# Substitutions in a minibinder against a hydrolase

A tryptophan on one helix of the target, a hydrolase, lies amid leucines, charged side chains and nearby histidines. Facing this site is a 78-residue minibinder with three helices and an N-terminal loop. All structures and binding effects here are computed, not measured.

Target: MDIPSSFIIHESRYWILNQRMDSALPGYLMLSAKQMTNSLAALPLEAQAELGMLQARIQHAIEADLRPKRLYIGRFGHDAGYSIHFHFIPVYDWVEALFWLDERYRLLQTFGSIDSALLQTDGAELMLFVWREFCERPVPPPVQGPCVDDVIAALRSALDCELPH

Starting binder: MSFFRGDGGMSDFDLEILAEAHDVAYRYRYGGRDIDETIRELRRVYEKALNYSDNEALVFMLERALEILEEERREERR

Structure prediction before any mutation:
Amino acid sequence: MDIPSSFIIHESRYWILNQRMDSALPGYLMLSAKQMTNSLAALPLEAQAELGMLQARIQHAIEADLRPKRLYIGRFGHDAGYSIHFHFIPVYDWVEALFWLDERYRLLQTFGSIDSALLQTDGAELMLFVWREFCERPVPPPVQGPCVDDVIAALRSALDCELPH
Amino acid sequence: MSFFRGDGGMSDFDLEILAEAHDVAYRYRYGGRDIDETIRELRRVYEKALNYSDNEALVFMLERALEILEEERREERR
């Protein structure tokens, strides 16, 4: 399972950062351990420590250069036989605007009180929306900002990655 | 690559589950369905997702919806 070099943004001693290849959402990143294990505890302590520092650097770069309204960092895959990896999911204002126009994803609002419950659960509903509309839908919504290639270039520069154009 | 299952996706099956949950919600809020029947219906949708979906965010959302309804039922009973 090879990540094309054109999608790689940063590579540290223990981790690889790339734009999610099956996502049309610019700045949706995957941080994967180079070691083939699905367990954090199985990684060397140095790799575990490096993860914390990398998450902070990646969050800073995304927030400074891409300025999403929200950034979700999570582990969702549990399949055996794959490297442990983390998703970095930027939700831009225009993405969230599309979410609010789509009643299918606003389940908690429909059940809950109008006043408050909706705001406390937007992460999960936003994730379902992003996954369906930008990762699985054959014709994703048009991007309203820098495209994937522009975002890769910006983040490479921000993380001091000296990769070719 | 880890892009096959449970790795940040929203399948056609998951979307059907979400649609079923929405039908339950609409019947409750706009159709006058009583809260006890609504909880039973939503629990069946939740059990289907729990048993047959790899989408943890969907399962979490259904669980949250159940929690909201359970709290509302408690408030109605004082």

Each mutant changes the binder and is compared with the current lead, initially the starting design.

## 1. Tyr28Lys

Is Tyr28Lys predicted to bind better, worse or the same? About the same, so the lead stands. On the first helix, Tyr28 only grazes target Phe111, and lysine finds no stable partner. There seems little to lose here.

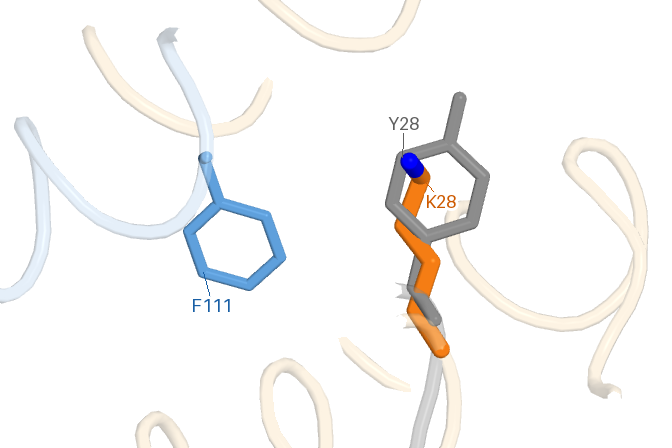
Tyr28Lys near target Phe111, with the old side chain gray, the new one orange and target residues blue. Here and below, any dashes link polar atoms that lie close in one sampled model; a bond that most other predictions lack is treated as absent in the text.

## 2. Leu15Met

Does Leu15Met strengthen or weaken the modelled complex? It strengthens it and becomes the current lead. This first-helix leucine hardly reaches target Arg104, Tyr105 and Arg132, whereas methionine packs against all three. Its longer, flexible chain probably fills the gap.

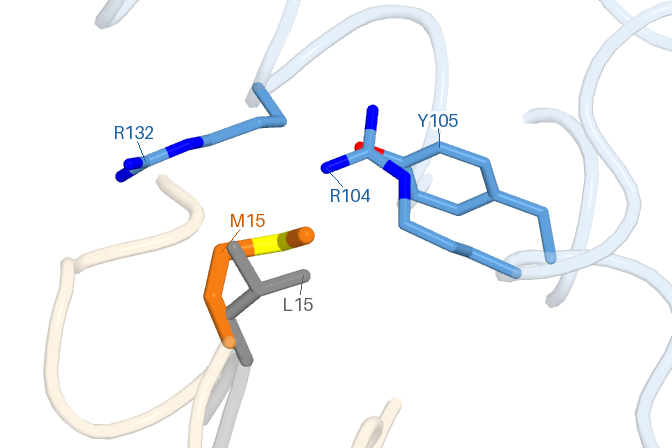
Leu15Met with target Arg104, Tyr105 and Arg132.

## 3. Asp12Val

What does Asp12Val do to predicted binding strength? It lowers it, and the substitution is dropped. The first helix loses a salt bridge to target Arg132, which uncharged valine merely brushes. That likely explains the cost, though binder Glu56 also loses its hydrogen bond to target His78.

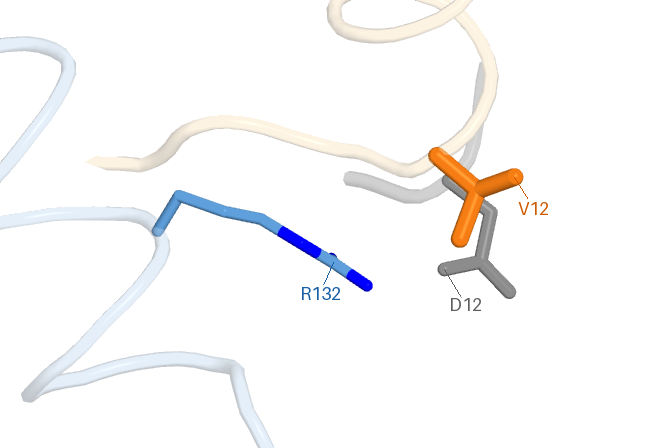
Asp12Val beside target Arg132.

## 4. Arg5Gly + Gly6Asp + Leu18Val

Is Arg5Gly + Gly6Asp + Leu18Val expected to help or hinder? It hinders greatly and is discarded. In the loop, Gly5 gives up packing on target Tyr82, while Asp6 hydrogen-bonds to the target's His78 backbone but sits near its like-charged Asp79. On the first helix, the shorter Val18 keeps target Arg104 and loses Tyr105. Repulsion and lost packing may both contribute.

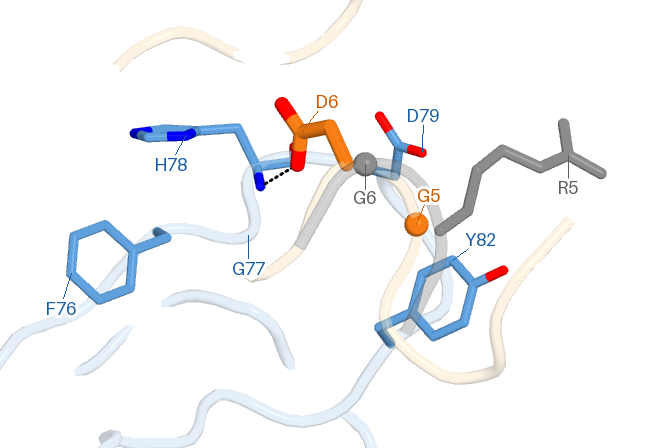
Gly6Asp and Arg5Gly near target Gly77, His78, Asp79 and Tyr82.

## 5. Phe4Asn

How does Phe4Asn compare with the current lead? Predicted binding is about the same, and it is not kept. The loop's phenylalanine packs on target Met30 and His85, while asparagine just skims target Asp22. The contacts do not explain why losing the ring costs so little.

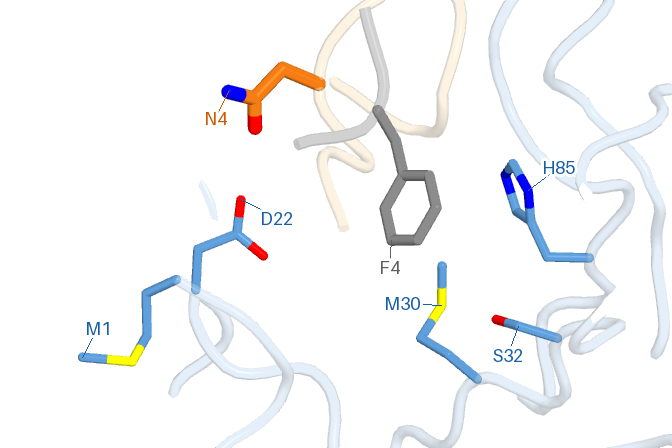
Phe4Asn near target Asp22, Met30 and His85.

## 6. Phe3Arg + Leu42Ala + Ala65Ser

Does Phe3Arg + Leu42Ala + Ala65Ser tighten or loosen the predicted complex? Neither, so the lead stays. Loop position 3 trades packing on target Met21 for a salt bridge to Glu136. Ala42, on the second helix, loses target Phe111, while Ser65, on the third, still packs against it. Gain and loss may cancel.

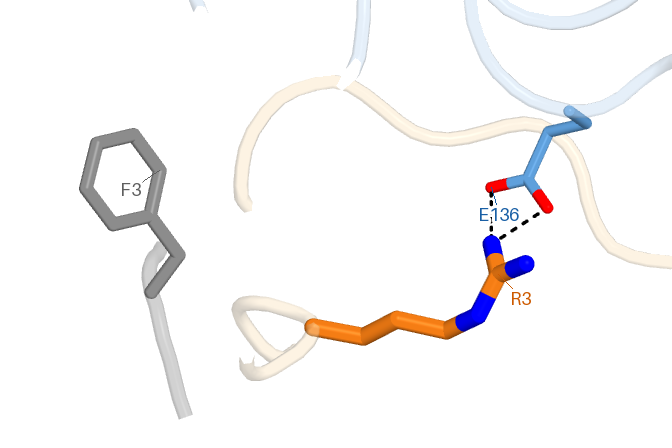
Phe3Arg with target Glu136, the old binder overlaid on the new pose.

## 7. Gly9His

How does Gly9His affect computed binding strength? It raises it, giving a new lead. The loop's glycine scarcely meets target Trp131 and Glu136. Histidine packs on Glu136 and hydrogen-bonds to both it and target Arg20. A ring able to donate and accept hydrogen bonds plausibly suits these opposite charges.

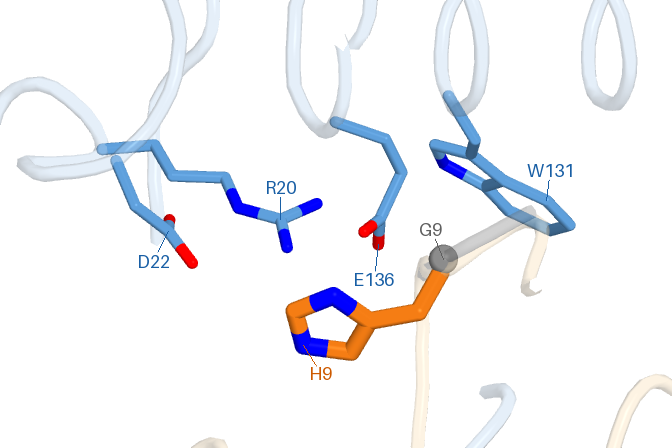
Gly9His among target Arg20, Asp22, Trp131 and Glu136.

## 8. Ser2Ala + Met10Tyr + Glu56Ala

Is Ser2Ala + Met10Tyr + Glu56Ala a predicted help or hindrance? A large hindrance, and it is set aside. No reliable binding arrangement emerges, so only the old contacts can be read. Ser2 has no lasting partner, third-helix Glu56 hydrogen-bonds to target His78, and the loop's Met10 nestles against target Leu128, Trp131 and Arg132. A rigid tyrosine may fit that spot badly, but its effect is not isolated.

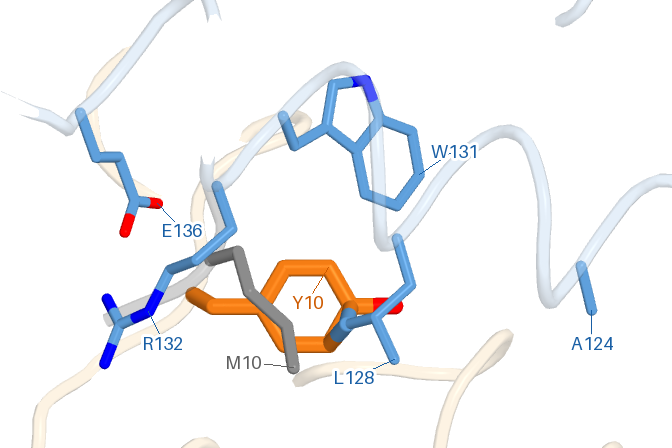
Met10Tyr with target Leu128, Trp131, Arg132 and Glu136.

## 9. Leu58Met + Leu62Ile

Should Leu58Met + Leu62Ile bind better, worse or the same in the model? Worse, so neither is kept. On the third helix, position 58 still packs on target Leu128 and position 62 still grazes Leu107. Binder Ala57 loses target Ala124, hinting at a shifted fit, but the contacts offer little explanation.

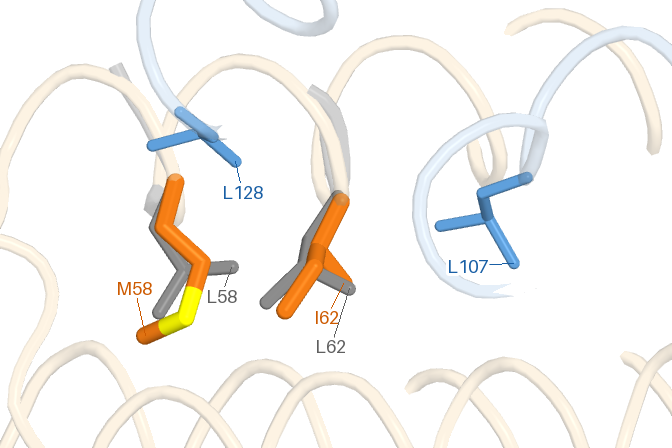
Leu58Met and Leu62Ile with target Leu107 and Leu128.

## 10. Phe4Met + Met10Gln

Does Phe4Met + Met10Gln strengthen or weaken the computed complex? It weakens it greatly and is dropped. Position 4 moves from target Met30 and His85 to Tyr82, while polar Gln10 holds none of methionine's contacts with target Leu128, Trp131 and Arg132. Since position 4 tolerates asparagine, losing hydrophobic Met10 is the likelier cause.

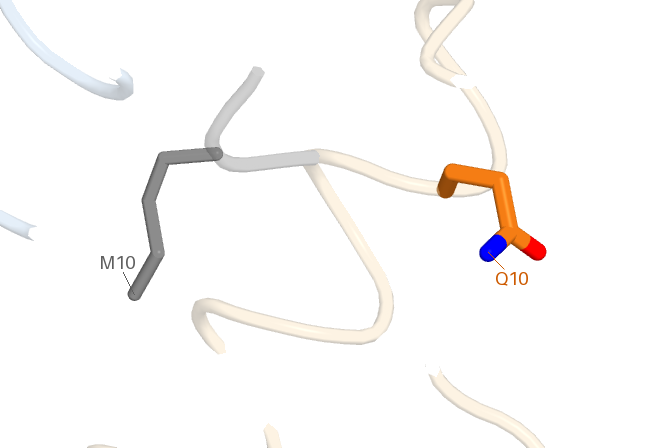
Met10Gln, with the old binder overlaid on the new pose and no target residue near enough to draw.

## 11. Asp7Thr + Leu58Asn

What is the predicted effect of Asp7Thr + Leu58Asn? Binding strength falls sharply, and the lead stands. The loop's Asp7 hydrogen-bonds to target His85 and His87; threonine keeps the His85 bond but loses His87. Polar Asn58 largely lets go of target Leu128. Both a carboxylate's grip and hydrophobic packing are lost, and either could matter.

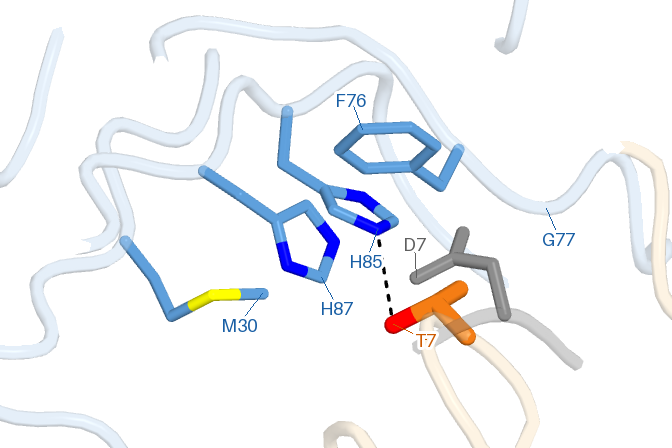
Asp7Thr with target Phe76, Gly77, His85 and His87.

## 12. Ala21Gly + Glu56Phe

Is Ala21Gly + Glu56Phe expected to help or hinder? Neither, really, and it is not adopted. First-helix Gly21 loosens contact with target Leu107, and Phe56 forfeits the hydrogen bond to target His78. That bond appears dispensable, which points further toward Met10Tyr in mutant 8.

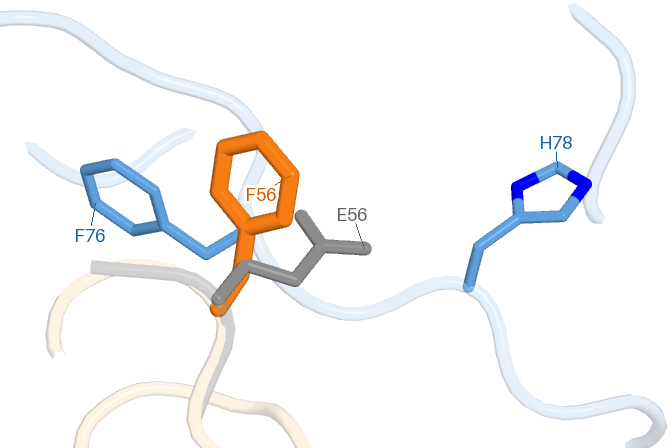
Glu56Phe near target Phe76 and His78.

## 13. His9Met + Ser11Gly + Ile68Ser

How does His9Met + Ser11Gly + Ile68Ser fare against the current lead? Far worse in the prediction, with no trustworthy placement on the target, so it is discarded. Methionine cannot reproduce His9's hydrogen bonds to target Arg20 and Glu136. Ser11 only brushes target Arg132, but glycine may slacken the loop. Serine also removes the third-helix bulk that covers target Leu108 and Phe111. The blame cannot be divided.

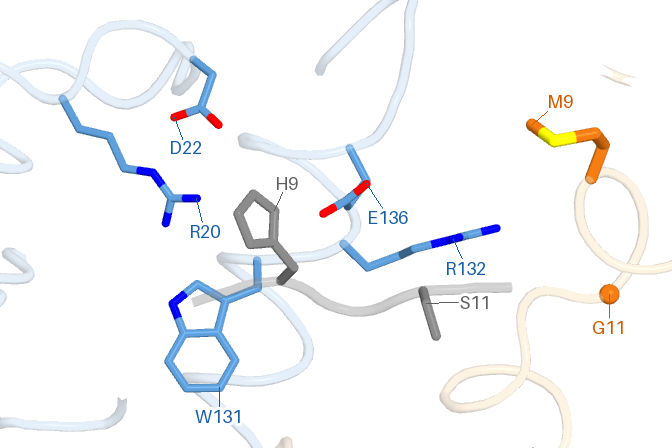
His9Met and Ser11Gly overlaid on the earlier pose, near target Arg20, Trp131, Arg132 and Glu136.

## 14. Phe3Arg + Phe4Asn + Ala25Gly

Does Phe3Arg + Phe4Asn + Ala25Gly strengthen or weaken the modelled complex? It strengthens it, and all three carry forward. Asn4 leaves target Met30 and His85, packs on Gly77 and Tyr82, and hydrogen-bonds to the His78 and Asp79 backbone. The binder's backbone adds bonds to target Asp79 and Tyr82. Arg3, like Phe3, makes only glancing contact, and first-helix Gly25 eases off target Thr110 and Phe111. The resettled loop may explain the gain, but Phe4Asn alone is neutral on an earlier lead, so context seems to matter.

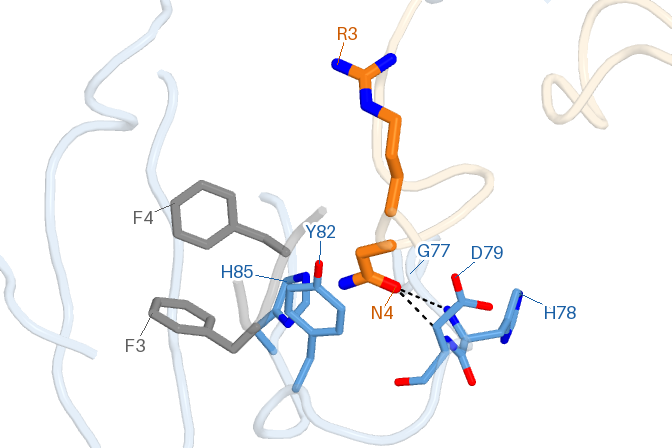
Phe4Asn and Phe3Arg with target Gly77, His78, Asp79 and Tyr82, the old binder overlaid on the new pose.

## 15. His22Arg + Met61Leu

What does His22Arg + Met61Leu do to predicted binding strength? It increases it, and both are kept. First-helix Arg22 retains histidine's hydrogen bond to the target's Glu103 backbone and loses one to Thr110, but adds a salt bridge to Glu103 and packing on Leu107. Third-helix Leu61 keeps methionine's contacts with target Leu108, Asp122, Ala124 and Glu125 and adds Leu128. Charge pairing and snugger packing could each contribute.

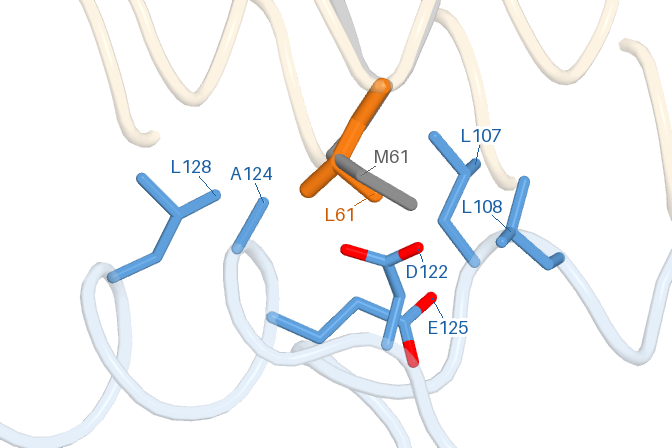
Met61Leu among target Leu108, Asp122, Ala124, Glu125 and Leu128.

## What this target wants

Mutant 15 is the best design, predicted to bind far better than the start, with a confidently modelled interface. It carries Phe3Arg + Phe4Asn + Gly9His + Leu15Met + His22Arg + Ala25Gly + Met61Leu.

Final binder: MSRNRGDGHMSDFDMEILAEARDVGYRYRYGGRDIDETIRELRRVYEKALNYSDNEALVFLLERALEILEEERREERR

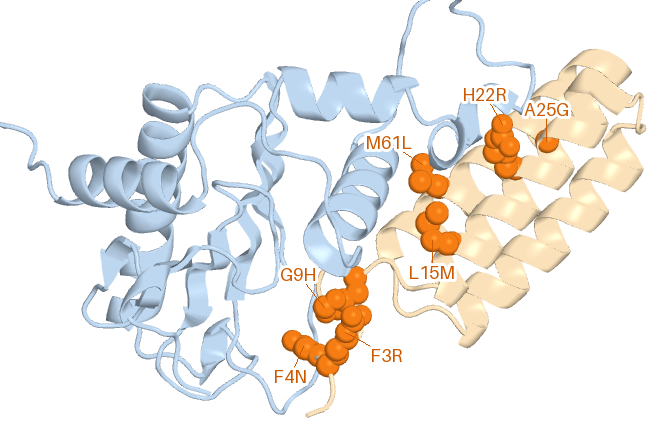
The final complex, with the target pale blue, the binder pale orange and changed side chains as orange spheres.

The predictions favor hydrophobic side chains against the target's helices: Met10 on Leu128 and Trp131, Met15 on Arg104, Tyr105 and Arg132, and leucines 58 and 61 on Leu128. They also favor matched polar partners: Asp7 for target His85 and His87, His9 for Glu136, Asp12 for Arg132, Arg22 for Glu103, and Asn4 along the target's loop near Asp79.

Single substitutions support the choices at binder positions 9, 12 and 15; the rest are inferred from combinations. Positions 28 and 56 look tolerant. The predictions argue against removing the carboxylates at 7 and 12, putting polar or aromatic residues at 10, making 58 polar, or placing an acid beside target Asp79.